Mutating a minibinder against a Variovorax response regulator receiver domain

The target is a response regulator receiver domain-containing protein from Variovorax.

Target sequence: MAALSYSATGVRPDNDPLGRDKPMDRTLLPTTMTRIYLIEDNPLIATTLTDGLQEFSECDVIGTAATSTEAIDWLKANPGAWDAAVIDVFLAEGNGLTVAQYLKDNKSPAQRTVVLMNYATSEVREGALSAGVDAVFDKSLQLEAFYDFCAALNITPRR

Starting binder sequence: QQQQQQQEAQQAAKKFKAADGSAEEDARMMEELKEKFKDDDEALEAILLVYMMKRIKRKRKKK

All structures and outcomes here come from computation, and none has been measured at the bench.

1. First is Ala9Leu+Gln10Ala+Met53Ala. Predicted affinity is maintained, and the starting design remains the incumbent. On binder helix 1, Leu9 settles against target Leu44 while Ala10 lets go of it. On helix 3, Met53 lay against target Thr48, Gly52 and Phe56, whereas alanine only grazes Phe56 and Leu143. Either gains offset losses, or the methionine contributes little.

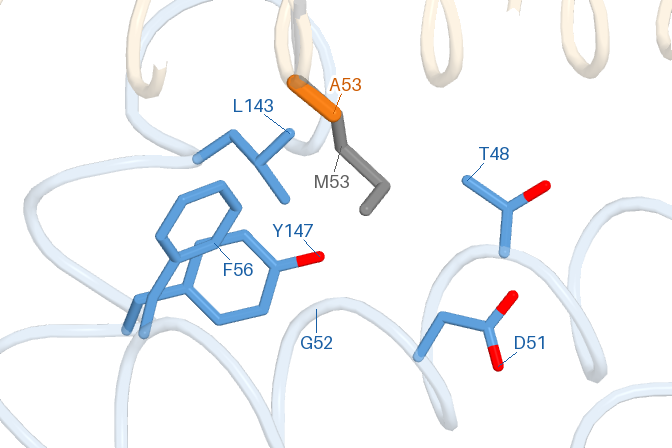
Met53Ala near target Thr48, Gly52 and Phe56, with the old side chain gray, the new one orange and target residues blue. Throughout, dashed lines are the polar contacts of just the one model drawn; some don't hold up in repeat predictions, and the text doesn't count them.

2. All told, the Ile56Tyr mutant is predicted to bind more weakly than the incumbent. Ile56, on binder helix 3, nestles among target Phe56, Leu143, Glu144 and Tyr147. Tyrosine adds a hydrogen bond to target Asp148 but leaves Leu143, and binder Arg60 loses its salt bridges to target Glu144 and Asp148. The larger ring probably displaces the arginine.

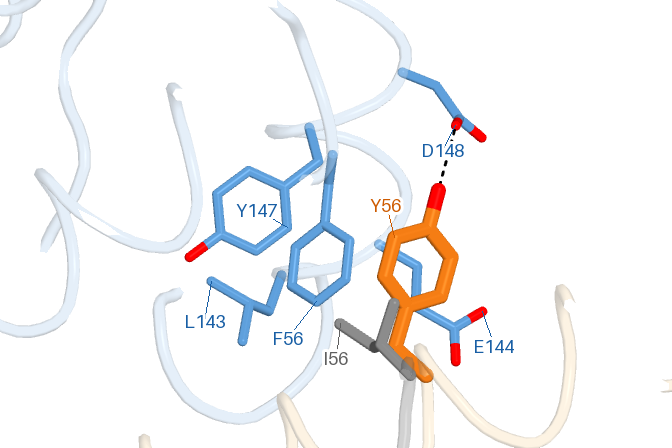
Ile56Tyr with target Phe56, Leu143, Glu144, Tyr147 and Asp148.

3. For Glu42Lys+Ala46Leu, the computed verdict is a gain, making this the incumbent. Early in binder helix 3, position 42 gives up a backbone hydrogen bond to target Asn42 and now just brushes Asp41 and Asn42. Leu46 meets target Leu44 and Ile45, as alanine did. Burying more hydrophobic surface could help, as could removing a negative charge near Asp41, but the two are not separated.

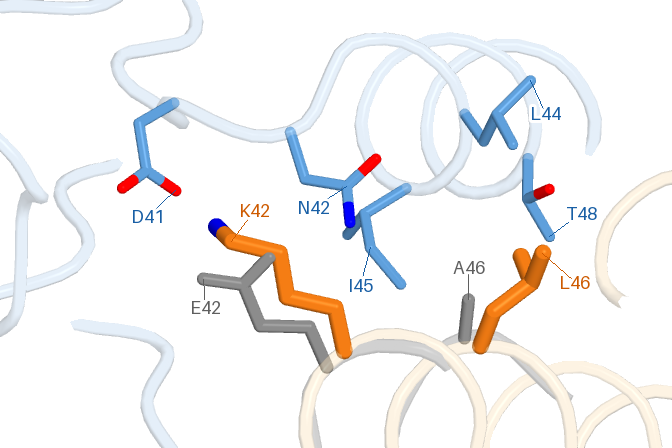
Glu42Lys+Ala46Leu with target Asp41, Asn42, Leu44 and Ile45.

4. Leu48Lys+Leu49Glu seems to hurt predicted binding badly. Midway along binder helix 3, Lys48 loses the leucine's light touch on target Ser140. Binder Glu49 stays against target Ile45, Thr48 and Leu49 but no longer reaches Leu143. The likely cost is stripping water from a carboxylate in a largely hydrophobic patch, although the lysine may share the blame.

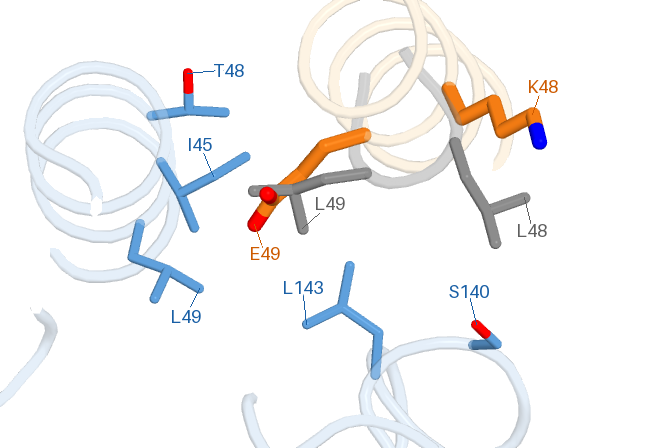
Leu48Lys+Leu49Glu with target Ile45, Thr48, Leu49, Ser140 and Leu143.

5. With Met53Gln, modelled binding comes out stronger than for the incumbent, and the mutation is kept. Glutamine leaves target Thr48, holds on to Phe56, and both rests against Tyr147 and hydrogen-bonds to it. Binder Lys42 also gains a salt bridge to target Asp41. An amide seems to suit this spot, offering roughly methionine's reach plus a polar partner for the tyrosine.

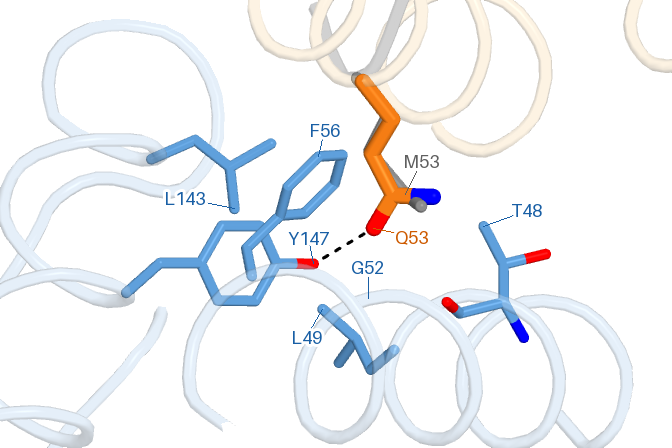
Met53Gln with target Thr48, Phe56 and Tyr147.

6. Next is Lys14Ala+Arg55Glu+Lys57Arg. Predicted affinity holds level, and the incumbent stays. Binder positions 14 and 55 have no lasting hold on the target before or after, and Arg57 reproduces the lysine's salt bridge to target Glu55 and contact with Phe56. Elsewhere, binder Met52 gains packing against target Leu143, while binder Lys42 loses its bridge to target Asp41.

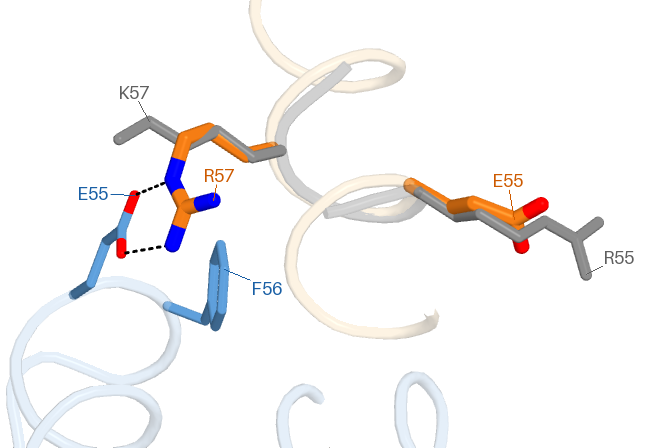
Arg55Glu+Lys57Arg with target Glu55 and Phe56.

7. Overall, the Ala13Ile+Leu48His mutant is expected to bind much like the incumbent, and is set aside. Neither side chain at position 13 engages the target in this background. His48 keeps the leucine's contact with target Ser140 and adds a hydrogen bond to its backbone. The bridge from binder Lys42 to target Asp41 disappears, perhaps cancelling any benefit.

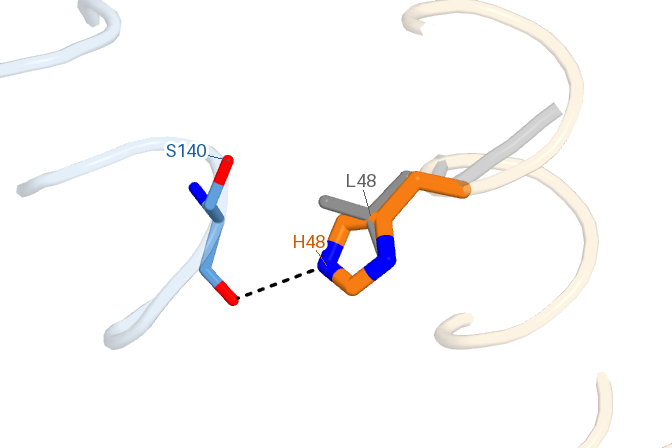
Leu48His beside target Ser140.

8. The computed verdict on Ala9Leu+Lys57Arg is a gain, and both mutations go forward. Leu9 reaches target Leu44, which alanine did not, while Arg57 keeps the bridge to target Glu55 and contact with Phe56. Binder Lys17 trades its salt bridge with target Asp51 for packing and a hydrogen bond at Thr48. Both mutations appeared earlier in neutral mutants, so their value may depend on what accompanies them.

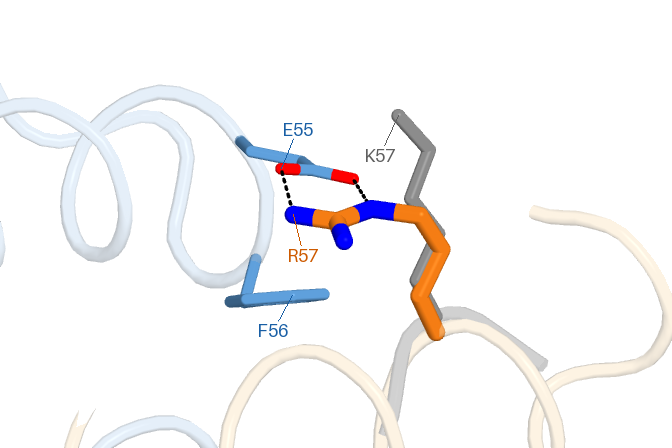
Lys57Arg with target Glu55 and Phe56.

9. Lys17Gln+Leu49Gly+Arg60Ile appears to damage modelled binding severely. Gln17 releases target Thr48. Glycine removes the side chain that covered target Ile45, Thr48, Leu49 and Leu143, and may also loosen the helix. Ile60 still touches target Phe56 but cannot supply arginine's hydrogen bond to that backbone or its bridges to Glu144 and Asp148. Any of these losses could matter.

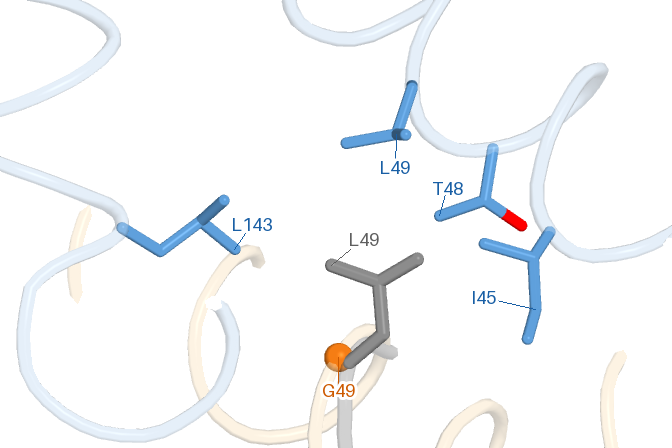
Leu49Gly with target Ile45, Thr48, Leu49 and Leu143.

10. With Gln6Glu, predicted binding comes out about equal to that of the incumbent, which stays. Gln6, on binder helix 1, only skims target Leu44, and glutamate finds no stable partner. The position seems too peripheral for the added charge to count.

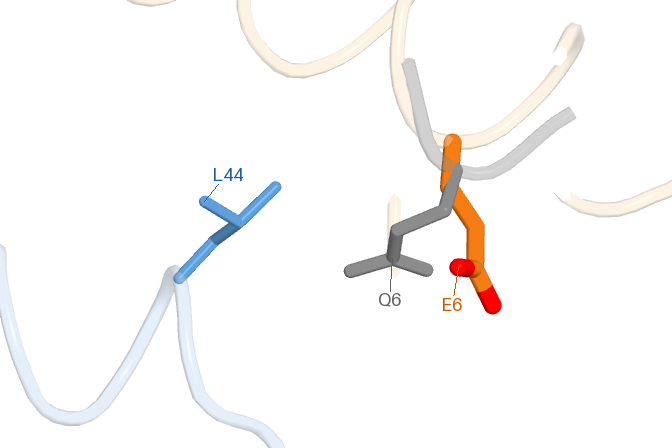
Gln6Glu near target Leu44.

11. Now comes Lys17Ser+Lys42His+Glu45Tyr, and predicted affinity worsens. Ser17 loses target Thr48. His42 hydrogen-bonds to target Asp41 and leans on Asn42, Ile45 and Phe90, but forfeits the lysine's salt bridges to Glu40 and Asp41. Tyr45 removes a negative charge close to target Glu40 and Asp88, yet sacrifices the bridge to Lys139 and hydrogen bond to Asn118. The new packing apparently cannot replace the charge pairs.

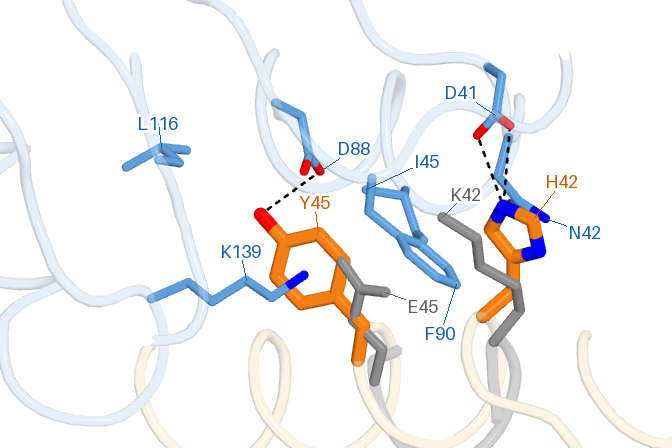
Lys42His+Glu45Tyr with target Asp41, Asn42, Ile45, Asp88, Phe90 and Lys139.

12. On balance, the Leu9Met+Leu49Phe mutant is predicted to bind more weakly. Phe49 retains the leucine's partners and adds target Lys139, and binder Lys17 and Gln53 pick up polar contacts. However, binder Met9 and Gln10 both come away from target Leu44, and binder Lys42 loses its bridge to target Asp41. The ring may shift how the binder sits, or the loss of Leu9 may be responsible.

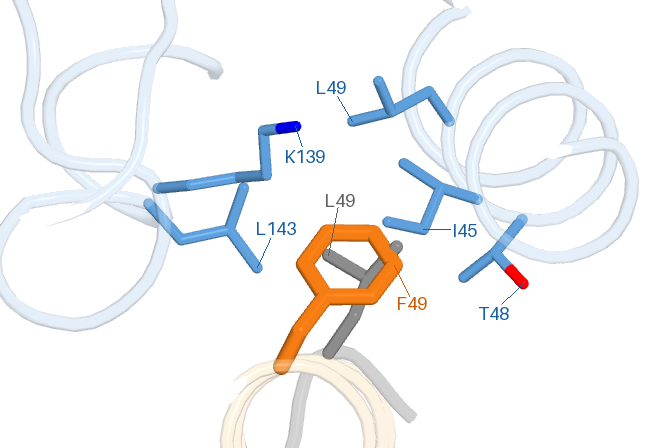
Leu49Phe with target Ile45, Thr48, Leu49, Lys139 and Leu143.

13. For Lys59Tyr+Lys63Tyr, the computed verdict is neutral, leaving the incumbent in place. Late in binder helix 3, Tyr59 gives up the salt bridge to target Glu144, and the terminal residue 63 remains unengaged. That bridge looks dispensable, perhaps because binder Arg60 also pairs with the same glutamate.

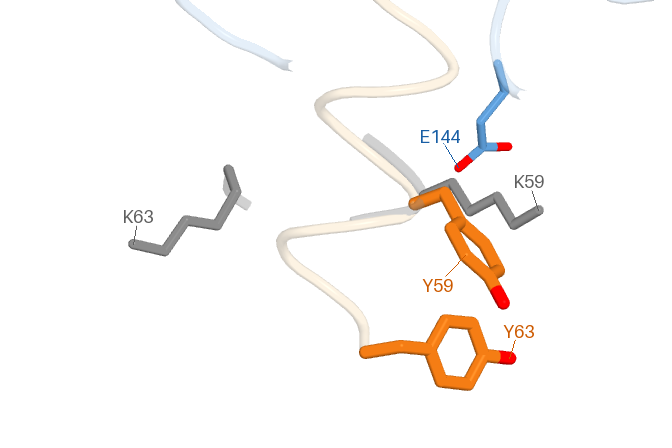
Lys59Tyr+Lys63Tyr with target Glu144.

14. Lys42Met+Leu46Phe seems to hurt predicted binding. Met42 lies against target Asn42 but has no charge to offer Glu40 and Asp41. Phe46 contacts target Leu44 and Ile45 just as leucine did, while binder Lys17 comes off target Thr48. Lost charge pairing and added bulk are both plausible causes.

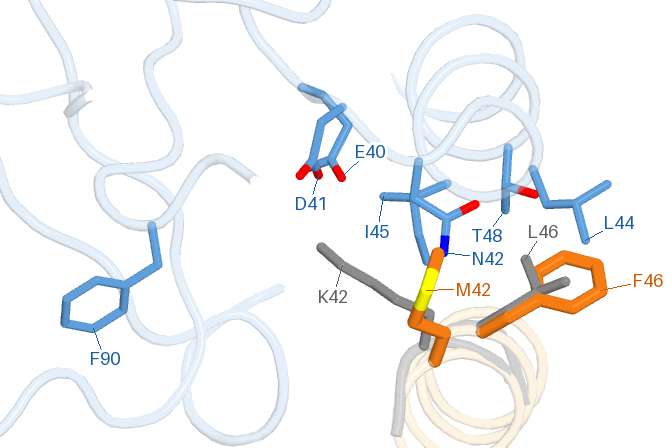
Lys42Met+Leu46Phe with target Glu40, Asp41, Asn42, Leu44 and Ile45.

15. With Leu48His+Met52Leu+Lys63Gln, modelled binding comes out stronger, giving a new incumbent. His48 hydrogen-bonds to target Ser140, and Leu52 sits against target Ser140 and Leu143, which methionine only grazed. Gln63 makes no lasting contact, and binder Leu49 slips off target Ile45. Since Leu48His was part of a neutral mutant, Leu52 is a tempting explanation, but it is never tested alone.

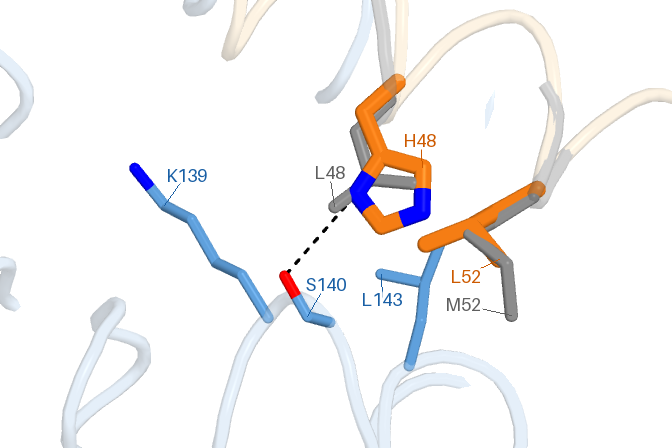
Leu48His+Met52Leu with target Lys139, Ser140 and Leu143.

16. Next is Leu46Phe alone, and predicted affinity falls. The ring keeps target Leu44 but loses Ile45, which binder Leu49 regains. Binder Lys17 again comes off target Thr48, and binder Lys42 loses its bridge to target Glu40. As both Phe46 mutants disturb Lys17, the ring is probably a poor fit here.

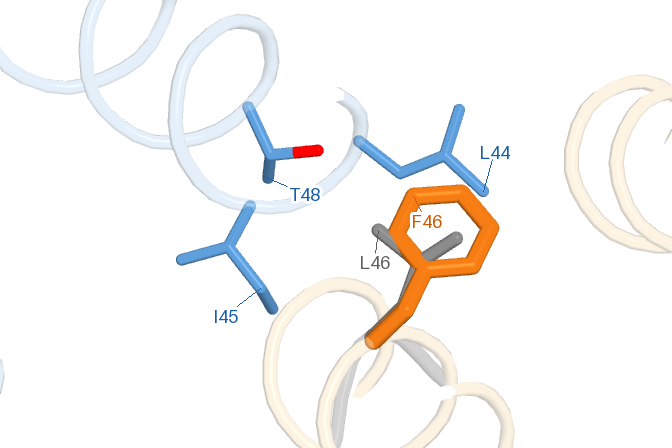
Leu46Phe with target Leu44, Ile45 and Thr48.

17. All told, the Val50Ala mutant is expected to bind about as well as the incumbent, which stays. Val50, on binder helix 3, makes only glancing contact with target Thr48, so trimming it presumably removes little of value.

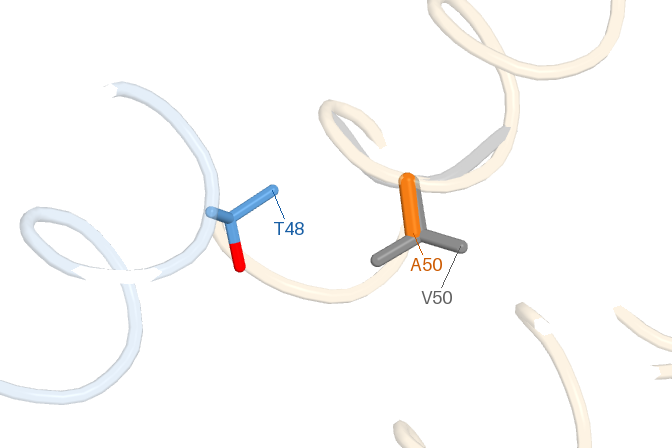
Val50Ala near target Thr48.

The best design is mutant 15, which carries Ala9Leu+Glu42Lys+Ala46Leu+Leu48His+Met52Leu+Met53Gln+Lys57Arg+Lys63Gln relative to the start. It is predicted to bind far better than the starting design, with a confidently modelled interface.

Final binder sequence: QQQQQQQELQQAAKKFKAADGSAEEDARMMEELKEKFKDDDKALELIHLVYLQKRIRRKRKKQ

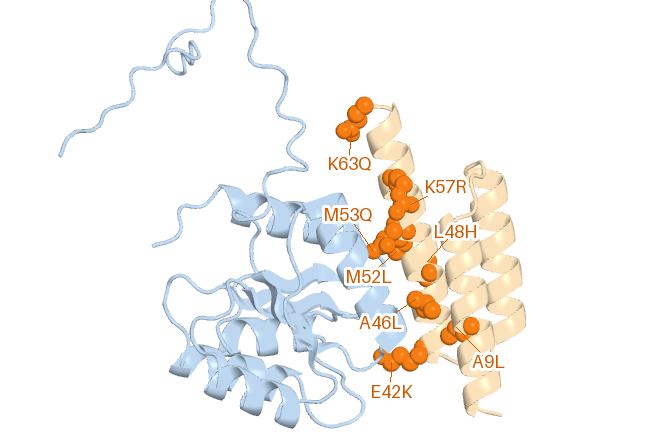
The whole final complex, with the target pale blue, the binder pale orange and side chains that differ from the start as orange spheres.

The predictions favor a binder whose helix 3 carries the interface with medium-sized aliphatic side chains. Binder Leu46 covers target Leu44 and Ile45, binder Leu49 and Leu52 converge on target Leu143, and binder Ile56 meets target Phe56 and Tyr147. Beside this strip, hydrogen-bonding residues fit: Gln53 pairs with target Tyr147 and His48 with target Ser140, though only the glutamine is shown to help on its own. Helix 1 lends support, with Leu9 and Gln10 on target Leu44 and Lys17 on target Thr48.

Toward both ends of helix 3, the favored designs match the target's charges. They place Lys42 by target Glu40 and Asp41, Glu45 by target Lys139, Arg57 by target Glu55, and Arg60 by target Glu144 and Asp148. Binder positions 6, 50, 59 and 63 tolerate the mutations tried.

The predictions most clearly disfavor phenylalanine at binder position 46 and tyrosine at 56. On the less direct evidence of combined mutations, they also argue against glutamate, glycine or phenylalanine at 49, and against removing the charges at 42, 45 and 60.